User: The target is a gammaproteobacterial FAD:protein FMN transferase.

Target sequence: MQKIISKRGLSLTFILVLVLSGCANNNNVEKYPFNFTGPTMGTSFTIKASQLPDSVKVNRLEKLIQKRLDEINQRMSTYISNSEVSFINSSRNAGATFISPELFKVLTQAEEISSLSDGAFDITVGPLVNLWGFGPDQMDNQAPTAEEIQQALRNVGYKNLFLHPRIKTLSKTLPDVAIDLSALAKGYAVDEVAKVLDGQGITDYMVEIGGELYLKGTNLQGENWRIAIEKPNAEKRELQMILAITDIAMATSGDYRNYFEKDGKRFSHTIDPKTGYPVTHKLASVTVLSDTSMKADAWATALMVLGPDQGYIIAEQQNLAVLFIVKTEQGFEERATPLFSEQTKLEQ

Starting binder: DDDEDFGEDDDEEKEVKRAKKDVRELLKIGKNEFKELKERGLEDDPQILKYYREAVEHFIKNIEGLGSDDEEIKELLRELRDFKKKYLD

Predicted starting complex, target first:
């Protein structure tokens, strides 16, 4: 009765995880009691709930979600000049500075993943991103010089941040060290929106922001959520696989659509914080499953920096659920960690 | 409590001593931070002050959660609350 397959046209630049409608219904159009979409964080969000408690009013829930997203941006966005992160970045203070409990929690998680990834995840990478023209600055058609890269590197390294847990303060080793949370902010926002839904007694939902997901309970058909992973092909939109998963977060990092050209050369948008240069490995995308979308998002970024070989080693050591998709001369090759294979073979 | 380095009274005394050190350090940081805000012309920016209020309020609640009757902690907390009221509120 109902189509399950969603197909999108070519030429889209989405890194998109699709929620497929279950077919088995005489109702031709799938209608979620709550289906809220909008812009956020330079991308879009989609939130679906399979049922609402009688006490939940749709317009109020939408306002609560939007308020939470606005609060996160006011705290964590480098594009807002008086955000908490922007204030910290502008500080010339050699000593410790106060940070909010919320930001301290986020920075603590970022520090842990930076340590476990040997610095591949690095929230201090912003100066390098800006130098290569990926930040908020105007476009530049020339690659930076080796000298410019070395100068930016002096202010890059996660070990330049010191978190003081008893008093909830942050110290920077140098005033030009800057925090950029863009590599985990979408995942954090997904988790926080999920908490808003939980607080309303909603038990069956999907939260998606820019391809980052958290899934709880069941879809309209009472089944696990069906999530498509696309092939990392910039020119053609094809399905790599469909997952039936729930009660789990998922994040994807991809390098196949985001490149730029400077001085006649193509460069990845993924910067290696140790070298200051774009990565050169063949990892096209990485998908991470985790208990939180923030951890999945941060690990996806770390593994994209590490590449398919070192990334796989660390993913196994950390017992991460990861799918690597590697570009080869003959197409794409998958490599899944044991935990990913375990968590994606469950169908209910 | 089976801690051989510290008895039950020693554990409480150690935590109270650490709390006193933490409050003194936070007060020092707060004074230095406010001096920098003033030099930057930001001492009246309501959004910036909100970030500092949140941090200080959270810290006060944590120290109050110890439930200590120590007179120096009470005085240090008064000093911290006075700082918050004068500069952050």
């Amino acid at each position: 009765m109902q189509k399950i397959i969603s197909k999108r046209g070519l030429s889209l630049t989405f890194i998109l995880v699709l929620v497929l409608s279950g077919c088995a219904n005489n109702n031709n159009v799938e209608k979620y009691p709550f289906n809220f979409t909008g812009p956020t964080m330079g991308t879009s969000f989609t939130i679906k709930a399979s049922q609402l408690p009688d006490s939940v009013k749709v317009n109020r829930l939408e306002k609560l979600i939007q308020k939470r997203l606005d609060e996160i941006n006011q705290r964590m966005s480098t594009y807002i000049s008086n955000s908490e992160v922007s204030f910290i970045n502008s500080s010339r203070n050699a000593g410790a500075t106060f940070i909010s409990p919320e930001l301290f929690k986020v920075l603590t998680q970022a520090e842990e993943i930076s340590s476990l990834s040997d610095g591949a995840f690095d929230i201090t990478v912003g100066p390098l991103v800006n130098l290569w023209g990926f930040g908020p600055d105007q476009m530049d058609n020339q690659a930076p010089t080796a000298e410019e890269i070395q100068q930016a590197l002096r202010n890059v390294g996660y070990k330049n941040l010191f978190l003081h847990p008893r008093i909830k303060t942050l110290s920077k080793t140098l005033p030009d060290v800057a925090i950029d949370l863009s590599a985990l902010a979408k995942g954090y926002a997904v988790d926080e929106v999920a908490k808003v839904l939980d607080g309303q007694g909603i038990t069956d939902y999907m939260v998606e922001i820019g391809g980052e997901l958290y899934l709880k309970g069941t879809n309209l058909q009472g089944e696990n959520w069906r999530i498509a992973i696309e092939k990392p092909n910039a020119e053609k939109r094809e399905l790599q696989m469909i997952l039936a998963i729930t009660d789990i977060a998922m994040a994807t990092s991809g390098d196949y659509r985001n490149y730029f050209e400077k001085d006649g050369k193509r460069f990845s948008h993924t910067i290696d914080p140790k070298t200051g240069y774009p990565v050169t490995h063949k990892l096209a995308s990485v998908t991470v499953l985790s208990d939180t979308s923030m951890k999945a998002d941060a690990w996806a970024t770390a593994l994209m920096v590490l590449g398919p070989d070192q990334g796989y080693i660390i993913a196994e050591q950390q017992n991460l659920a990861v799918l690597f998709i590697v570009k080869t001369e003959q197409g794409f090759e998958e490599r899944a960690t044991p935990l990913f294979s375990e968590q994606t073979k469950l169908e209910q | 409590d089976d801690d051989e380095d510290f008895g039950e009274d020693d554990d409480e005394e150690k935590e109270v001593k650490r709390a006193k050190k933490d409050v003194r350090e936070l007060l020092k940081i707060g004074k230095n931070e406010f001096k920098e805000l003033k030099e930057r012309g930001l001492e009246d920016d309501p959004q910036i002050l909100k970030y500092y209020r949140e941090a200080v309020e959270h810290f006060i609640k944590n120290i109050e959660g110890l439930g200590s009757d120590d007179e120096e902690i009470k005085e240090l907390l008064r000093e911290l609350r006075d700082f918050k009221k004068k500069y952050l509120d």

Advisor: All structures and binding changes here are computed, reflecting how a prediction model rates each variant's interface rather than any measurement.

User: What does E15->M/F59->L do? Binder E15 forms a salt bridge with target R166, and F59 rests against target I167.

Advisor: Predicted binding is about the same, so the starting binder remains the reference. The pose shifts: M15 meets target H164 and P165, while L59 still reaches I167. Binder E12 now pairs with R166, which may offset the lost bridge.

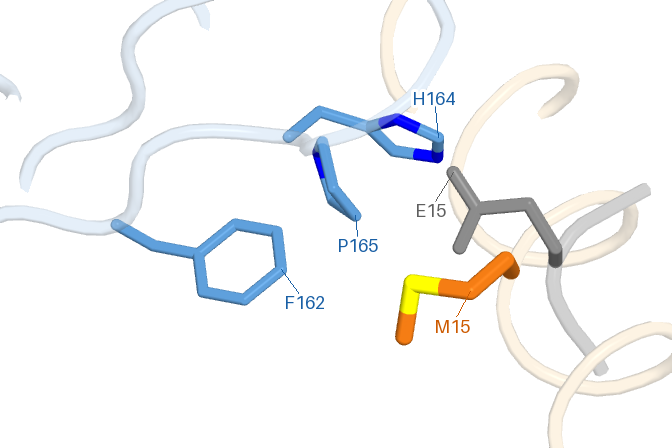
E15->M near target F162, H164 and P165, with the old side chain gray, the new one orange and target residues blue. Each close-up shows one of several predicted models, with close polar atoms joined by dashes; the text goes by what most predictions agree on, which may be fewer bonds.

User: And L26->A/H58->A? L26 touches target F98, and H58 touches target P101 and K168.

Advisor: Predicted affinity rises, making this the reference. The alanines keep F98 and P101 but lose K168. Binder E33 trades a hydrogen bond to target N93 for bonds to the backbone of T97 and F98. Smaller side chains may let the helices settle closer, though neither mutation is tested alone.

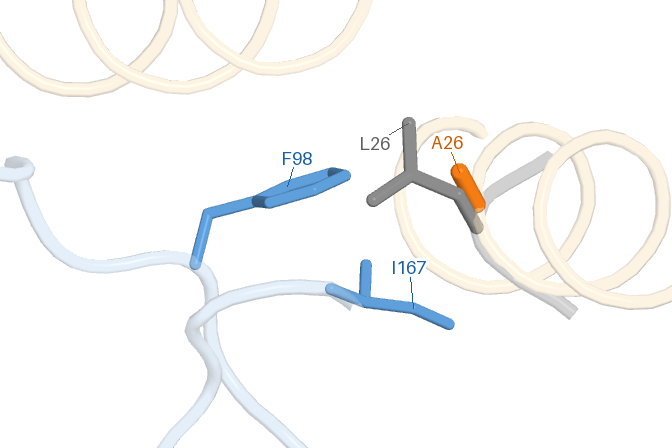
L26->A beside target F98 and I167.

User: What about D22->K/A55->M? D22 touches target I167 and makes a salt bridge with R166, while A55 sits against target F98.

Advisor: Predicted binding is much weaker, and the model cannot place the binder reliably. Lysine could repel R166, or methionine could crowd F98.

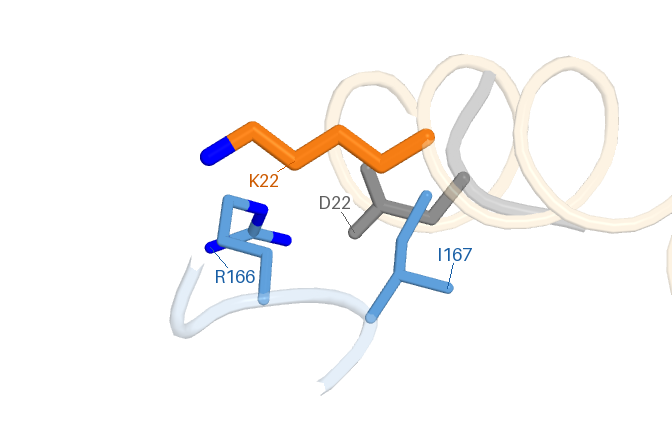
D22->K with target R166 and I167.

User: Suppose it is D22->I/K61->E? D22 has those same partners, and K61 has no consistent target contact.

Advisor: That brings a large predicted loss. I22 keeps I167 but cannot pair with R166, and E61 stays out of the interface. Replacing a polar group with pure hydrocarbon at 22 may be costly, though the charge reversal at 61 could also matter.

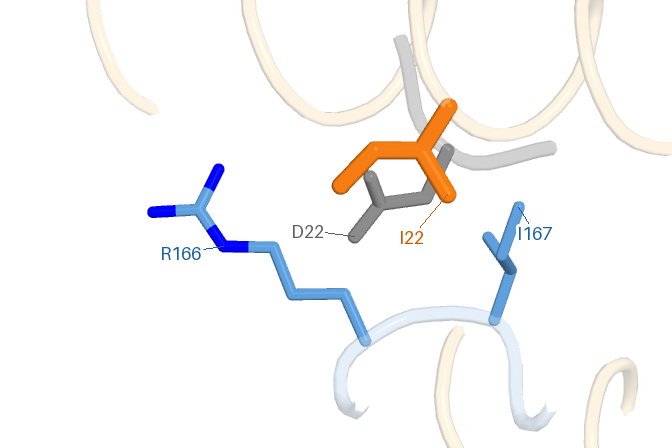
D22->I near target R166 and I167.

User: How about D22->T/F59->V/N62->G? D22 and F59 both meet target I167, D22 also pairs with R166, and N62 has no regular partner.

Advisor: This variant comes out ahead in the prediction and becomes the reference. In a shifted pose, T22 meets target H164, V59 touches F98 and I167, and G62 grazes R166. Binder E25 gains a hydrogen bond to the backbone of target A96. The salt bridge at 22 is therefore dispensable here, and the smaller residues may together allow a better fit.

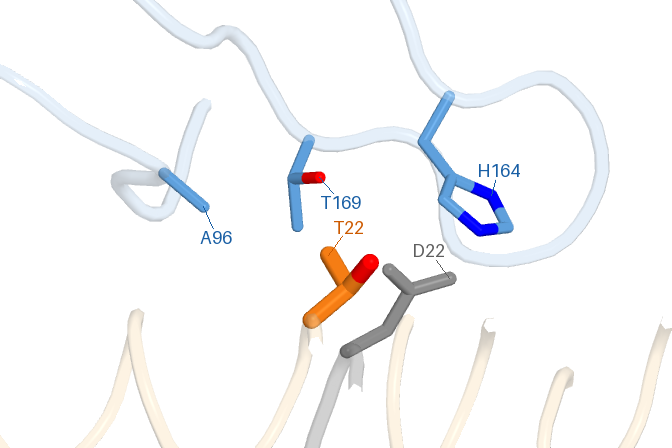
D22->T among target A96, H164 and T169.

User: What happens with Q47->K/Y52->L/A55->T? On the target, Q47 contacts Q74, Y52 contacts F87 and F98, and A55 contacts F98 and I99.

Advisor: Predicted affinity falls sharply, leaving no dependable pose. Branched threonine may be too bulky at 55, leucine may cover the two phenylalanines poorly, or lysine may repel nearby target R75.

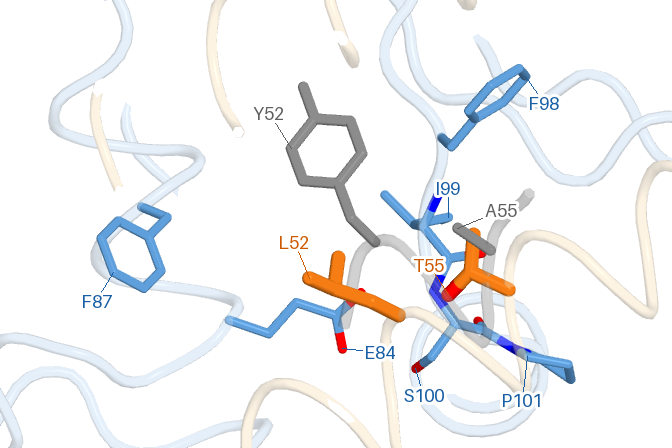
A55->T and Y52->L with target E84, F87 and F98 through P101.

User: And E15->Q/V23->T? E15 now lies against target R166, and V23 against target I167.

Advisor: The prediction hardly moves, and the reference stays. Q15 hydrogen bonds to R166, while T23 only brushes I167. A neutral polar partner for the arginine seems adequate here.

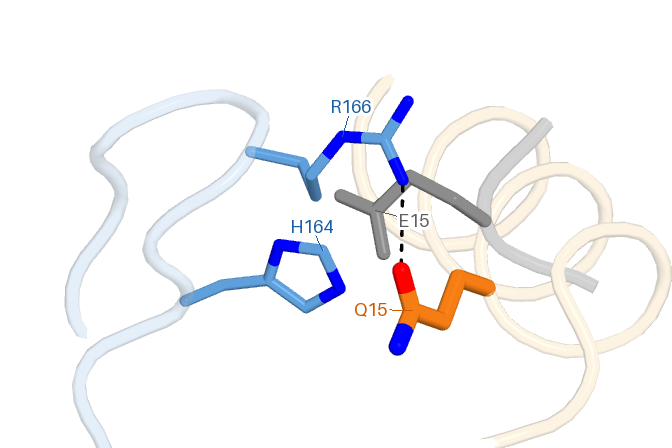
E15->Q near target H164 and R166.

User: What about A55->G/L80->V? Both old residues touch target F98, and A55 also meets I99.

Advisor: Predicted binding is stronger, and both mutations enter the reference. G55 skims target F98, I99 and S100, V80 loses its contact, and binder E54 now reaches S100. Glycine usually destabilizes a helix, but removing the methyl group may let this one lie closer to the target.

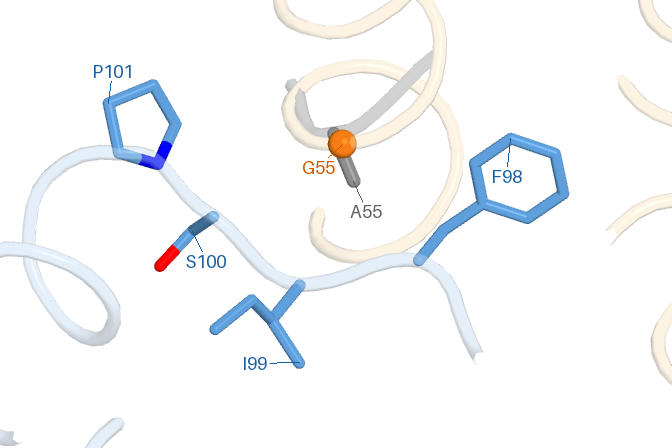
A55->G facing target F98, I99, S100 and P101.

User: How does L37->Y/V56->F fare? L37 leans on target F87, and V56 on target F98.

Advisor: It falls far behind in the prediction, with no trustworthy placement. Aromatic rings can stack well together, but these spaces probably lack room for one or both additions.

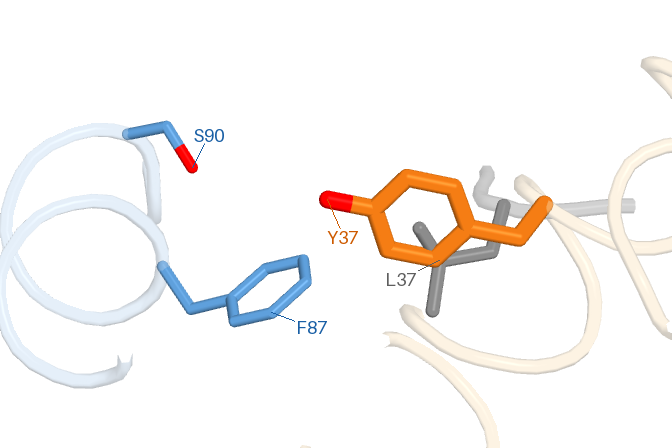
L37->Y beside target F87 and S90.

User: And A19->V/Y52->R? A19 touches target I167, and Y52 spans target F87 and F98.

Advisor: The result is a predicted gain, so this becomes the reference. V19 keeps I167. R52 retains both phenylalanines and adds hydrogen bonds to target T97 and the F98 backbone. Arginine plausibly suits this spot because it can lie along rings while its tip donates hydrogen bonds, though V19 may contribute too.

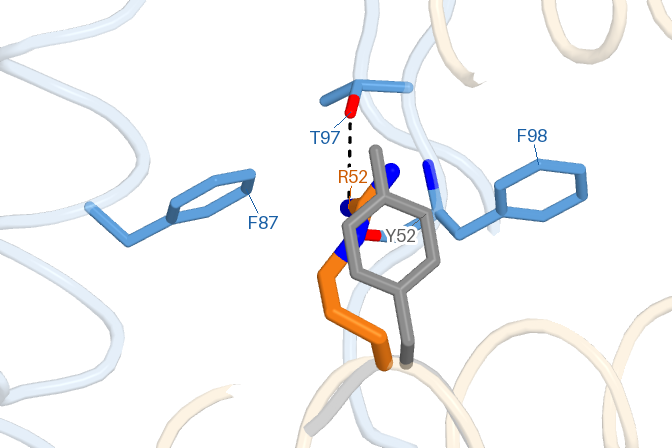
Y52->R with target F87, T97 and F98.

User: What does E54->M/G55->I do? E54 forms a salt bridge with target R75 and touches S100, while G55 skims target F98 through S100.

Advisor: Binding is predicted to be far weaker, and the pose is uncertain. Methionine cannot form the salt bridge, and isoleucine adds bulk where space seems scarce. Either could be responsible.

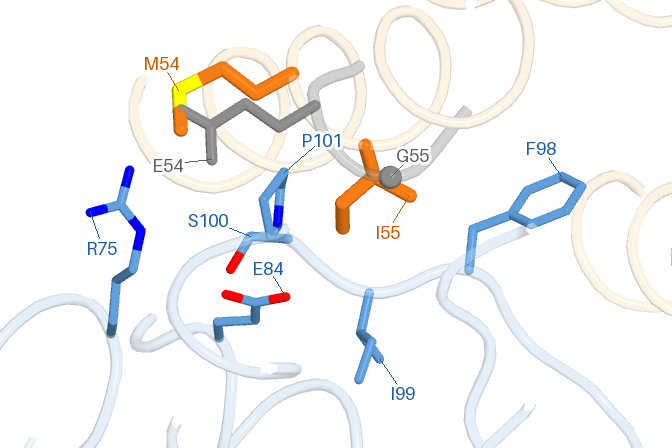
G55->I and E54->M near target R75, E84 and F98 through P101.

User: What about E36->Q/G55->N? E36 has a salt bridge to target R92 and hydrogen bonds to its backbone and N93. G55 lies lightly against the same target stretch as before.

Advisor: Predicted affinity drops steeply. Q36 loses those partners and bonds to the target S91 backbone, while N55 hydrogen bonds to target E84 and the S100 backbone. The new bonds apparently cannot offset the lost bridge, crowding at 55, or both. Every variant enlarging 55 fares badly in the prediction, though always alongside other mutations.

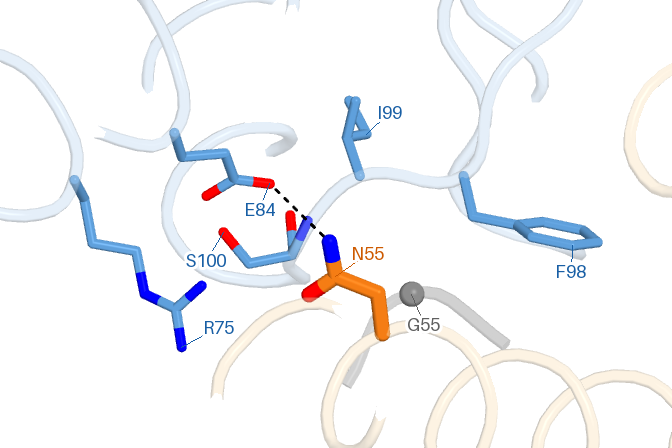
G55->N among target R75, E84, F98, I99 and S100.

User: And E25->Q/A26->V? E25 touches target G95 and bonds to the A96 backbone, while A26 meets target A96 and F98.

Advisor: Predicted binding is essentially unchanged, so neither is kept. Q25 preserves the backbone bond, and V26 adds target T97 and T169. Binder A58 and V59 lose contact with target K168 and I167, perhaps cancelling any benefit.

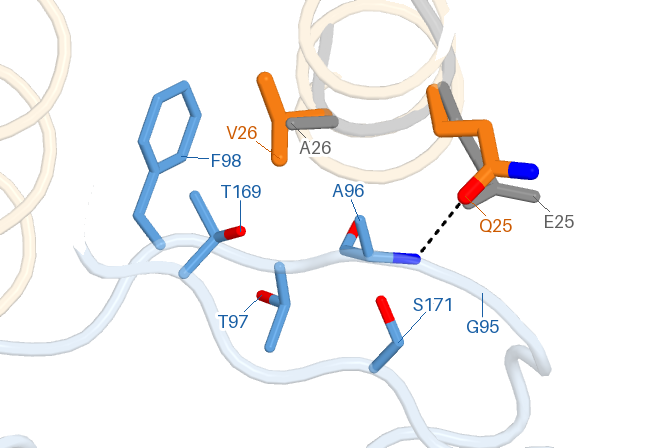
A26->V and E25->Q beside target G95 through F98, T169 and S171.

User: How about R18->L/A26->L/Q47->E? On the target, R18 grazes H164, A26 meets A96 and F98, and Q47 touches Q74.

Advisor: It finishes level with the reference in the prediction and is not carried forward. L18 rests against H164, E47 keeps Q74, and L26 adds target T97 and T169. Leucine is tolerated again at 26, so small size there seems inessential in this pose.

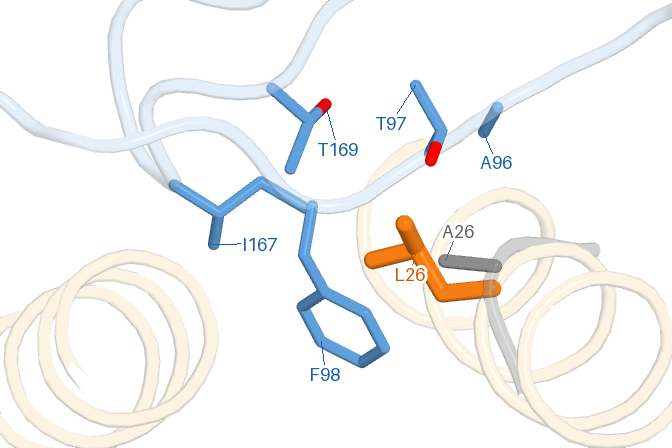
A26->L near target A96, T97, F98, I167 and T169.

User: What happens with E15->L/E25->Q? E15 forms a salt bridge with target R166, and E25 contacts target G95 and A96.

Advisor: The predicted loss is large. The binder adopts a different pose, with L15 off the target and Q25 against target I167. E25->Q was tolerated earlier, which casts suspicion on L15, yet methionine at 15 was also tolerated in the starting binder. The contacts do not settle the cause.

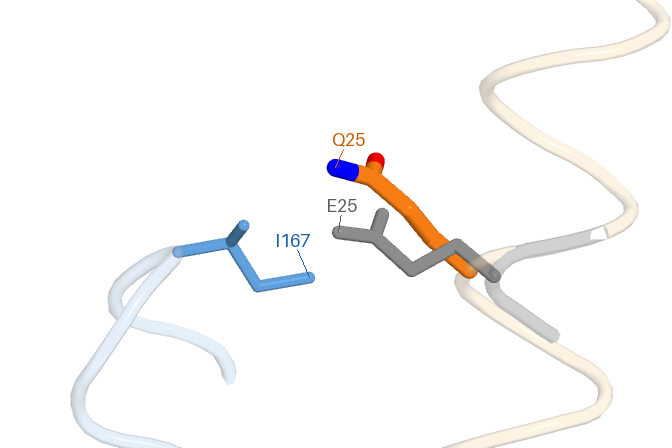
E25->Q with target I167.

User: Which design is best overall?

Advisor: The one carrying A19->V/D22->T/L26->A/Y52->R/A55->G/H58->A/F59->V/N62->G/L80->V. Its predicted binding is far stronger than the starting binder's, and its interface is modelled confidently.

Final sequence: DDDEDFGEDDDEEKEVKRVKKTVREALKIGKNEFKELKERGLEDDPQILKYRREGVEAVIKGIEGLGSDDEEIKELLREVRDFKKKYLD

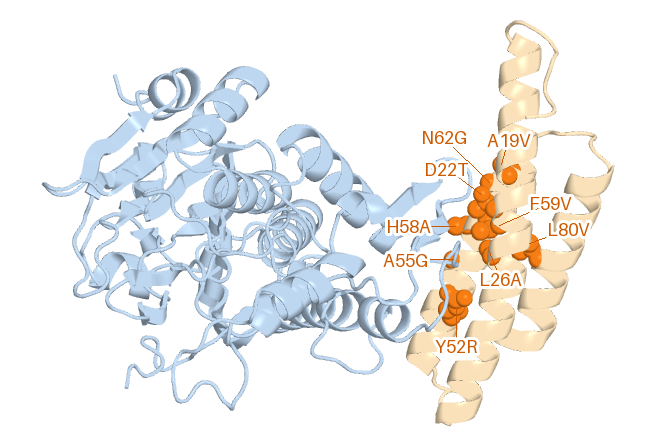
The final complex, with the target pale blue, the binder pale orange and side chains that differ from the start as orange spheres.

User: What does this target want from a binder?

Advisor: The predictions favor modest hydrophobic side chains around target F87, F98 and I167, supplied by binder V19, L37, I48, V56 and V59. They also favor arginine at binder 52, covering both phenylalanines while making hydrogen bonds, with glycine at 55 and small, polar threonine at 22. Position 26 accepts alanine, valine or leucine.

Around that center, the favored design pairs binder E15, E36 and E54 with target R166, R92 and R75, and uses E33 and Y51 to hydrogen bond with target T97 and Q74.

The predictions discourage anything larger than alanine at binder 55, added aromatics at 37 and 56 together, lysine or isoleucine at 22, and loss of the acids at 36 or 54. Because mutations always come in groups, each preference is an inference, and the warning about 55 recurs most often.